Editing a nanobody against an anti-sigma factor antagonist

The target is an anti-sigma factor antagonist from Betaproteobacteria: MSFEHYSSDEQGARLVSLKGRIDSATASAFEQAVQDLFATPGARALLDFAAVDYISSAGLRVVLMAAKRAKQAQGRLLLCSLPQHVREVFEISGFLKIIDSVTDRNEGFRQLAA

The starting binder is a nanobody, numbered sequentially along its chain: EVQLVESGGGLVQPGGSLRLSCAASGFTFSDYVMHWVRQAPGKGLEWIGRIIPLDVTDYAPSLKSLVTISRDNSKNTLYLQMNSLRAEDTATYYCVRLDILGVYDLLYHWGQGTTVTVSS

In silico complex, binder last:
């Protein structure tokens, strides 16, 4: 039960690629991966969930924190590539009503460039 | 420890209004999704609606024009405003916090319920 992440700067945005399980045991590592995304006003970030196996309420609260910081910084946060079982957690919680998601990285970069 | 205590139920005439309260403790109230659910005598559970972080609300389509969910984060209190009450609104009303432990692993924290009776 591990969590890994990789960050890169692409097309004027920060891409954070997430892998593994996001639960109460790994939420702190997830928070560290995203806590500084919006330190620069107007920052744009894309969280890629393609390799995420599992997310719990603890992980959703980290995403909420990032979304609040994006709003405060006048930046933009997008989620992409949500596997169906992960998307279902976001749907059950209602979080897709407050956080934008797109199909994949390419769509994410296109929207962040607009 | 999560605790949810509903209040405000009672006898109301048809066409009347009632506001129910749910006092919450043991968690960071503003960060959680909260639901209202009801159960009429002899019937199954009926979802009324929810309030999610940043106070966005979502309602059952059949009840959307009749109810309003709100909360006061400074008092850790969830509210359900009900208007134009009808006999079919007679039920026990519960506030519920959903805790998602995994996709297929959901834990519901229920209050004890408060009973509303709509009768002339």
């Amino acid at each position: 039960m591990s969590f890994e992440h990789y960050s890169s700067d692409e097309q004027g945005a920060r891409l954070v690629s997430l892998k593994g399980r996001i639960d109460s045991a790994t939420a702190s590592a997830f928070e560290q991966a995203v806590q500084d995304l919006f330190a620069t006003p107007g920052a744009r970030a894309l969280l890629d969930f393609a390799a995420v196996d599992y997310i719990s309420s603890a992980g959703l609260r980290v995403v909420l924190m990032a979304a609040k910081r994006a709003k405060q910084a006048q930046g933009r946060l997008l989620l992409c590539s949500l596997p169906q079982h992960v998307r279902e957690v976001f749907e059950i919680s209602g979080f897709l009503k407050i956080i934008d998601s797109v199909t994949d990285r390419n769509e994410g970069f296109r929207q962040l460039a607009a | 420890e999560v605790q949810l205590v509903e209040s405000g139920g009672g006898l109301v005439q048809p066409g009347g209004s009632l506001r129910l309260s749910c006092a919450a403790s043991g968690f960071t109230f503003s960060d959680y999704v909260m639901h209202w659910v009801r159960q009429a005598p002899g019937k199954g559970l009926e979802w009324i609606g929810r309030i999610i972080p940043l106070d966005v609300t979502d309602y059952a389509p059949s009840l959307k024009s009749l109810v309003t969910i709100s909360r006061d984060n400074s008092k850790n209190t969830l509210y359900l405003q009900m208007n134009s009450l009808r006999a079919e609104d007679t039920a026990t009303y519960y506030c519920v916090r959903l805790d998602i432990l995994g996709v297929y692993d959901l834990l519901y924290h229920w209050g004890q319920g408060t009973t509303v009776t709509v009768s002339s």

Every structure and outcome here is a computed prediction, with no binding measurements behind it.

The first trial is L54M+V103P+L106P. Binder L54, in CDR2, rests against target K68. In CDR3, V103 meets target H85 and V89, while L106 has no steady partner. The edits are predicted to leave the binder about as potent as before. M54 adds target L64 and I98, P103 switches to target Y54, and P106 and binder L98 meet target I92. Gains and losses may cancel, and the start remains the parent sequence.

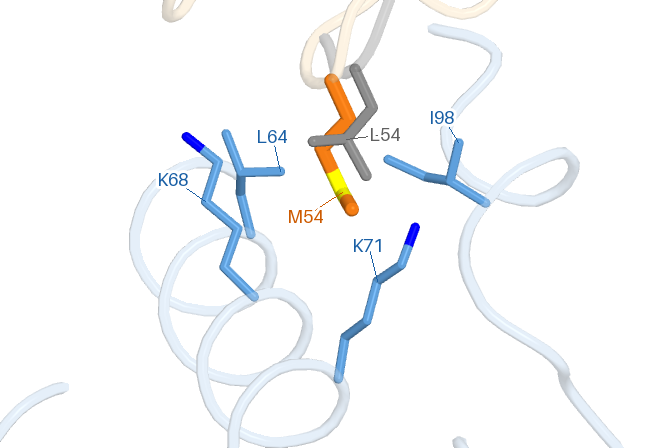
L54M beside target L64, K68, K71 and I98, with the old side chain gray, the new one orange and target residues blue. Here and below, any dashes link polar atoms that lie close in one sampled model; the text follows the consensus of the predictions, so the two can differ.

Next is V56W+L98V+I100D. Binder V56 touches target I98, L98 grazes target I92, and I100 sits against target V89 while its backbone hydrogen-bonds to target S57. This variant loses much of its predicted affinity and is dropped. No reliable pose emerges. A charge beside hydrophobic target V89 could be costly, but any of the edits may contribute.

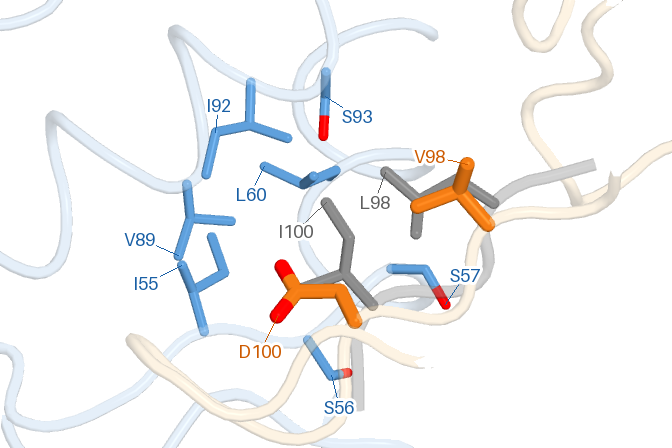
I100D and L98V near target S57, V89 and I92.

In S30D+L54F+V103I, binder S30 starts without a steady contact, L54 against target K68, and V103 against target H85 and V89. The variant is predicted to engage the target more strongly and becomes the parent sequence. F54 spans target L64, K68 and I98, I103 meets target E88 and V89, and D30 brushes target K68, though binder D99 loses its hydrogen bond to target S57. The aromatic ring may cover its hydrophobic patch better, but its effect is not isolated.

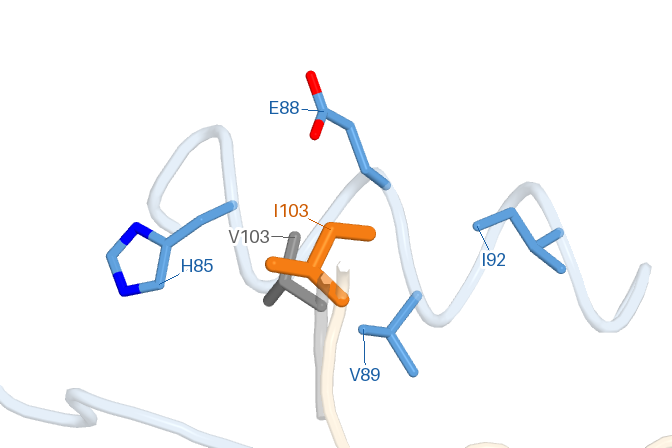
V103I with target H85, E88, V89 and I92.

I52V+I100L alters two binder isoleucines: I52 touches target G94, K97 and I98, and I100 touches target V89 and I92. The edits render the binder less potent in the prediction. V52 retains only target G94, while L100 keeps its backbone bonds to target S57 but moves against target S93. Even conservative swaps seem able to loosen the fit.

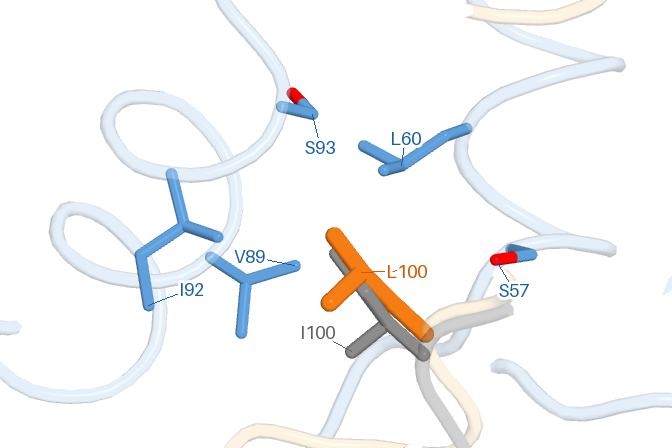
I100L with target S57, V89, I92 and S93.

L106R puts a charge at a binder position with no steady target contact. The variant roughly keeps its predicted affinity and is not carried forward. R106 only grazes target I92, probably too lightly to matter.

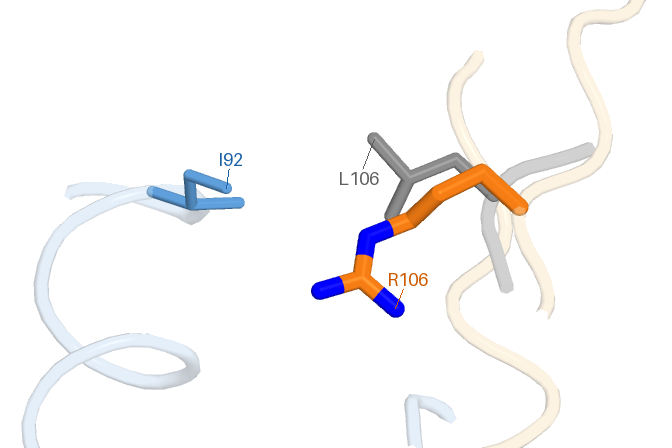
L106R beside target I92.

D30S+D31I removes two acids from CDR1. Binder D30 brushes target K68, while D31 forms a salt bridge with that lysine and touches target L64. The variant is predicted to engage the target less strongly than the parent sequence does. With no dependable pose, lost attraction to the lysine is only a possible explanation, and neither edit can be blamed alone.

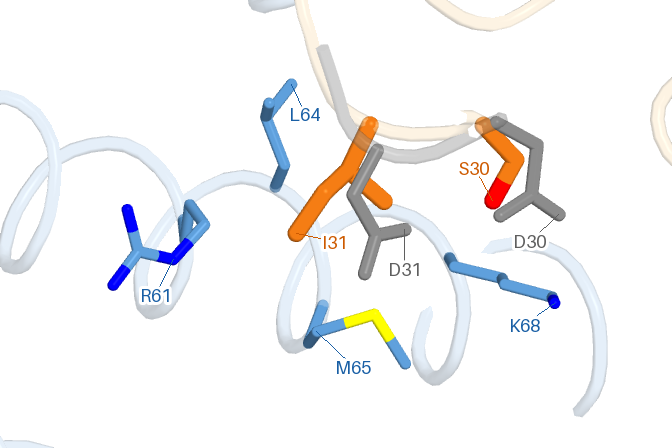
D31I and D30S near target R61, L64, M65 and K68.

I103F enlarges the binder side chain lying against target E88 and V89. It leaves predicted potency about the same, so I103 stays. The ring contacts target Y54 and H85 instead, and binder Y104 gains a hydrogen bond to target E88, in what looks like an even trade.

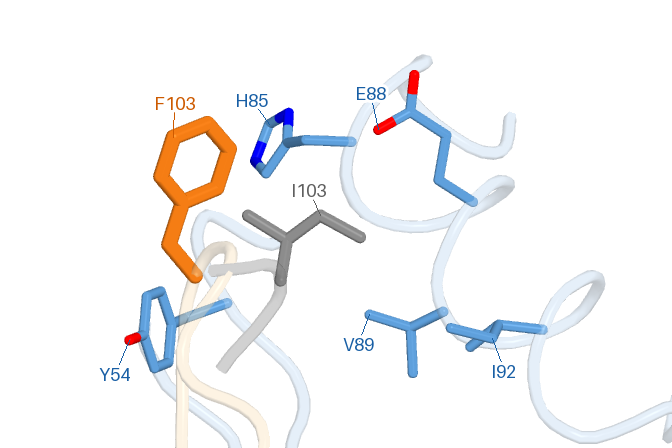
I103F with target Y54, H85, E88 and V89.

P53Y replaces the CDR2 proline nestled against target L64 and F95. The variant loses predicted affinity. The tyrosine keeps both partners and adds target I98, so contacts do not explain the loss. Proline's restricted backbone may help shape the loop.

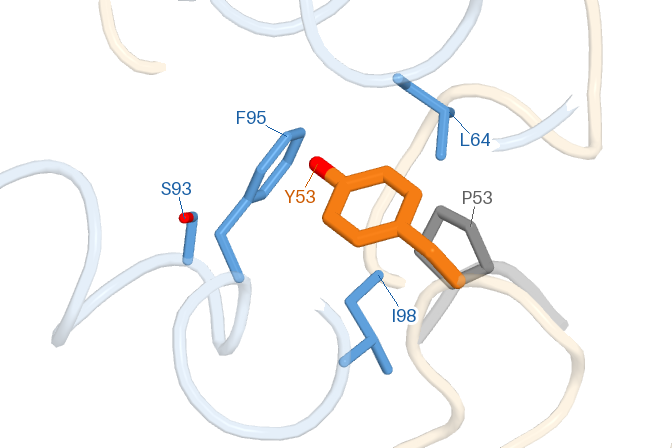
P53Y with target L64, F95 and I98.

R50Y changes the CDR2 arginine that hydrogen-bonds to the backbone of target I92. The variant is predicted to engage the target far less strongly than the parent sequence does, and it cannot be placed with confidence. A rigid ring probably cannot deliver a hydrogen bond where the long, flexible arginine does.

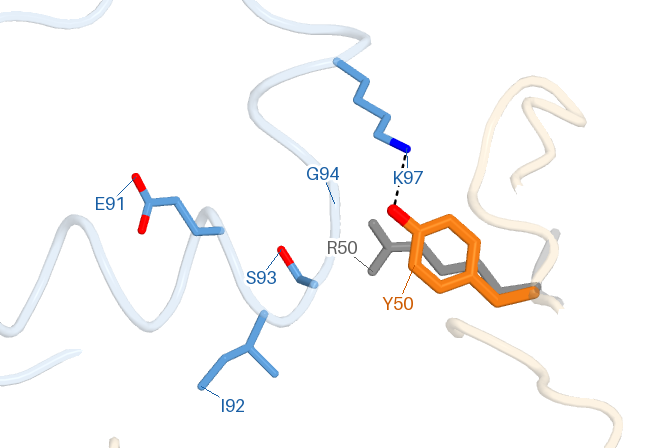
R50Y near target E91, I92, S93 and K97.

In P53A+D58N, binder P53 starts against target L64 and F95, and D58 against target K97. The pair renders the binder far less potent in the prediction, with no trustworthy pose. A looser loop, the loss of an acid beside the lysine, or both could be responsible.

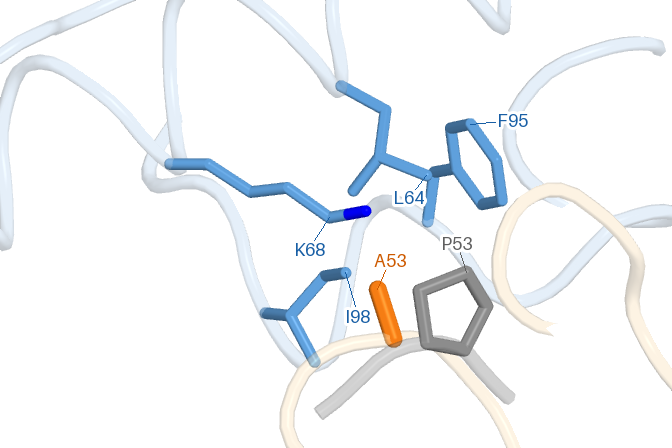
P53A near target L64, K68, F95 and I98.

R50W puts a larger ring in place of the binder arginine bonded to target I92. The variant suffers a large loss of predicted affinity, and its pose is uncertain. Together with R50Y, this suggests that aromatic bulk cannot replace arginine's reach, charge and hydrogen bonding.

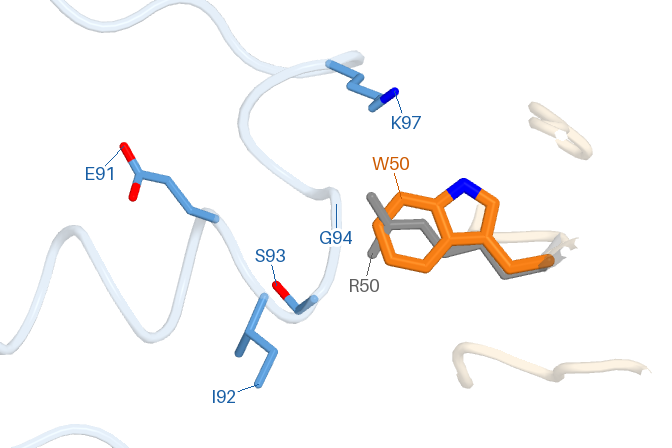
R50W near target E91, I92, S93 and K97.

F29D+D31I changes binder F29, which has no steady target contact, and D31, which touches target L64 and pairs with target K68. The variant is predicted to engage the target far more strongly and becomes the parent sequence.

I31 lies against target S57, R61, L64 and F95, while D29 finds no steady partner. CDR3 adjusts too: I100 reaches target F95, L101 takes over its backbone-to-backbone bond with target S57, and I103 forms one with target I55. Binder Y32 lets go of target R61. Isoleucine plausibly suits this partly hydrophobic patch, yet D31I lost ground alongside D30S, so any benefit seems to depend on its neighbors, perhaps on having acids nearby.

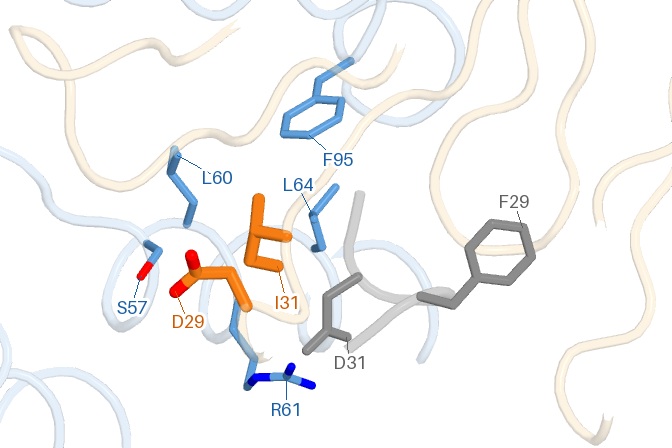
D31I and F29D with target S57, R61, L64 and F95, the old binder laid onto the new pose.

F54A+Y104F+Y108R edits three binder aromatics. F54 covers target L64, K68 and I98, Y104 touches target Y54 and H85, and Y108 skims target I92. The edits render the binder less potent in the prediction. A54 hardly reaches target I98, neither F104 nor R108 holds a contact, and binder V56 and I100 lose packing as well. A smaller buried surface is the likely cost.

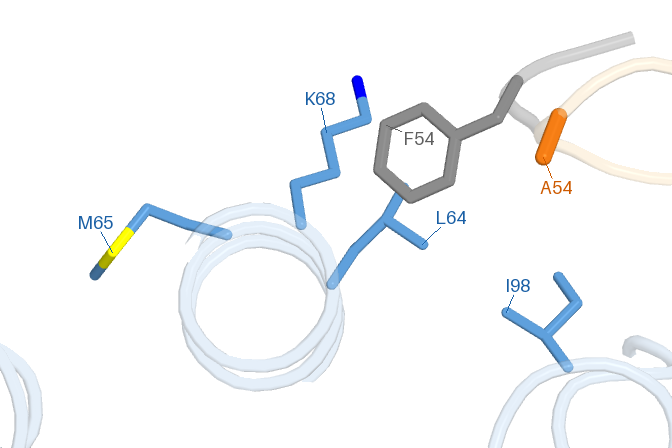
F54A with target L64, M65, K68 and I98.

Y104H gives the binder a smaller ring where tyrosine meets target Y54 and H85. The variant roughly keeps its predicted affinity, and the parent sequence stands. H104 has no steady contact, while binder I31 picks up target L60. The tyrosine's contacts appear dispensable in this setting.

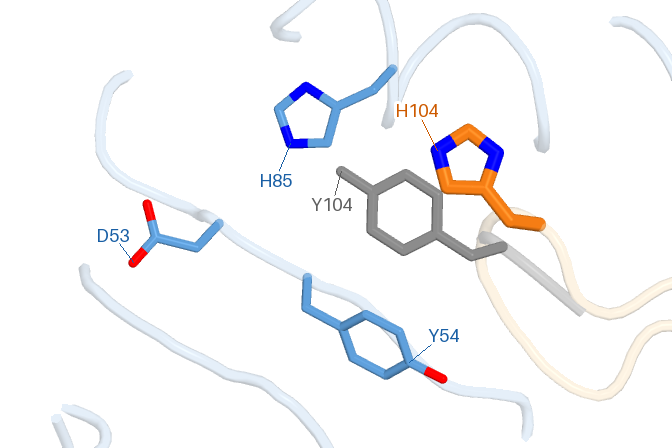
Y104H with target D53, Y54 and H85.

G102D adds a side chain to a CDR3 glycine that lightly touches target Y54, I55, S56 and S57. The variant is predicted to engage the target more strongly and becomes the parent sequence. D102 hydrogen-bonds to target Y54 and rests against it and target S56. The backbone of binder I103 gains a bond to target H85, and binder V33 reaches target F95. A short polar side chain seems to anchor the loop along this polar edge.

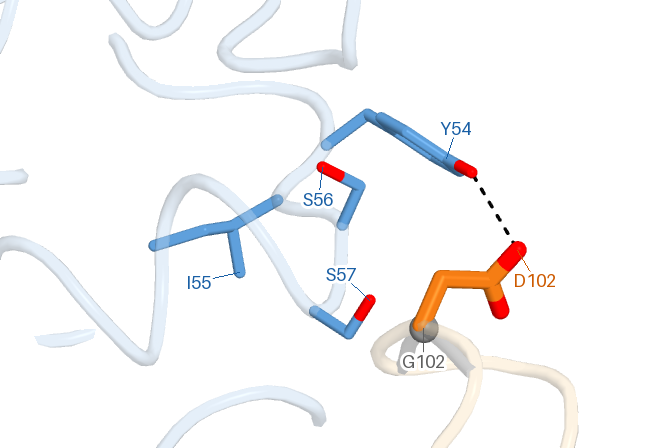
G102D with target Y54, I55, S56 and S57.

In L98W+I103V, binder L98 initially grazes target I92, while I103 contacts target Y54, I55, H85, V86 and V89. The variant loses much of its predicted affinity. W98 settles against target I92, but V103 keeps only target I55 and V89 and loses both backbone hydrogen bonds. The smaller side chain may seat poorly, or the tryptophan may displace the loop.

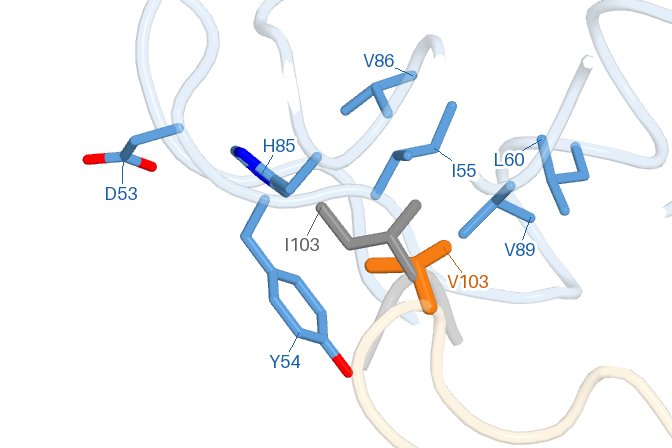
I103V with target Y54, I55, H85, V86 and V89.

F54M+L101Y changes binder F54, which covers target L64, M65, K68 and I98, and L101, whose backbone bonds to target S57. The variant is predicted to engage the target less strongly than the parent sequence does. M54 still makes broad contact and Y101 keeps the bond. However, binder R50 loses its bond to target I92, and binder I31 and V33 leave target F95, so the cost may be indirect.

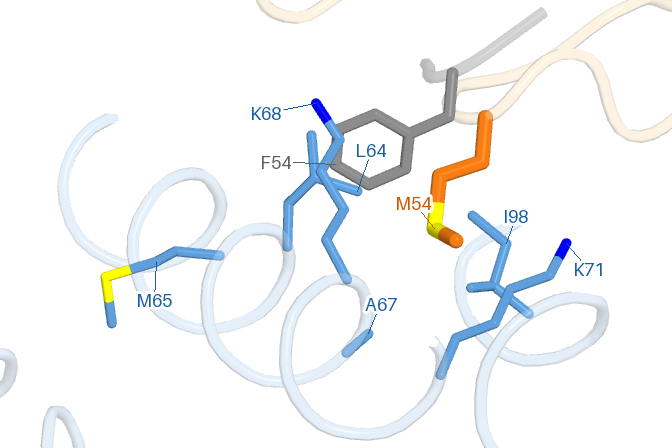
F54M with target L64, M65, A67, K68, K71 and I98.

V33R+I103M+Y104V replaces binder V33, against target S93 and F95; I103, seated between target I55 and the helix carrying H85 and V89; and Y104, against target Y54 and H85. The edits render the binder far less potent in the prediction. The pose shifts: R33 keeps only target S93, V104 only target Y54, and M103 has no steady partner. Binder I31 also loses most of its packing. A bulky charge beside target F95 and an unseated CDR3 are both plausible causes.

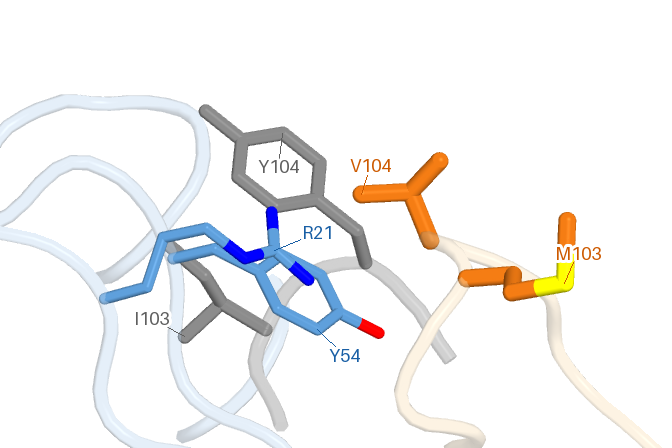
I103M and Y104V with target R21 and Y54, the old binder laid onto the new pose.

Y104H returns, now with binder D102 present and the tyrosine still against target Y54 and H85. The variant loses predicted affinity. H104 keeps both partners and adds a hydrogen bond to target H85, so the contacts offer no explanation. The same edit was neutral earlier, which suggests that its effect depends on the surrounding loop.

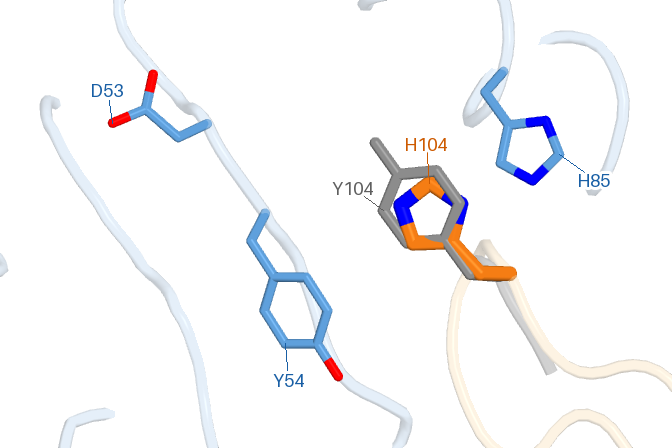
Y104H beside target D53, Y54 and H85.

The best design carries F29D+S30D+D31I+L54F+G102D+V103I. It has a confidently modelled interface and is predicted to bind far better than the start: EVQLVESGGGLVQPGGSLRLSCAASGFTDDIYVMHWVRQAPGKGLEWIGRIIPFDVTDYAPSLKSLVTISRDNSKNTLYLQMNSLRAEDTATYYCVRLDILDIYDLLYHWGQGTTVTVSS

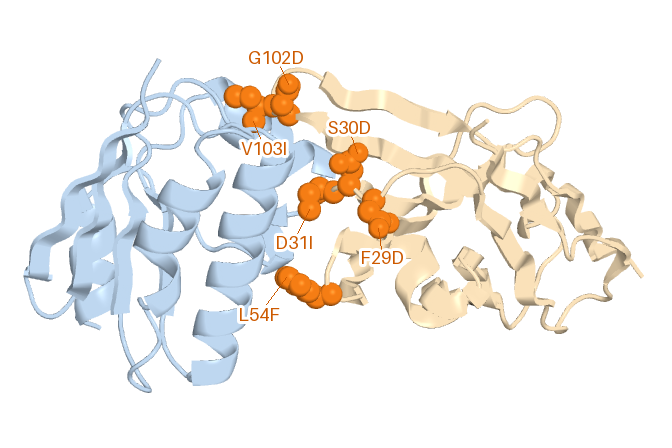
The whole final complex, with the target pale blue, the binder pale orange and side chains that differ from the start as orange spheres.

The predictions favor a binder that covers the target's hydrophobic surface around L64, F95 and I98 with well-fitted nonpolar side chains. On the binder, that means isoleucine at 31 and 52, valine at 33, proline at 53 and phenylalanine at 54. I31 is favored in the company of aspartates at 29 and 30. Several of these preferences come from combined edits, so their individual shares are uncertain.

They also favor specific hydrogen bonds around that surface: binder R50 to the backbone of target I92, binder D102 to target Y54, and the CDR3 backbone to target I55, S57 and H85. Isoleucine suits binder position 103, although phenylalanine is tolerated in an earlier parent sequence, and tyrosine is preferred to histidine at 104 once D102 is present.

The predictions argue against aromatics at binder position 50 and against replacing P53. More tentatively, they discourage charges at 33 or 100 and smaller side chains at 52, 54 or 103. Extra contacts alone do not ensure better predicted binding, and an edit is worth retesting whenever its neighbors change.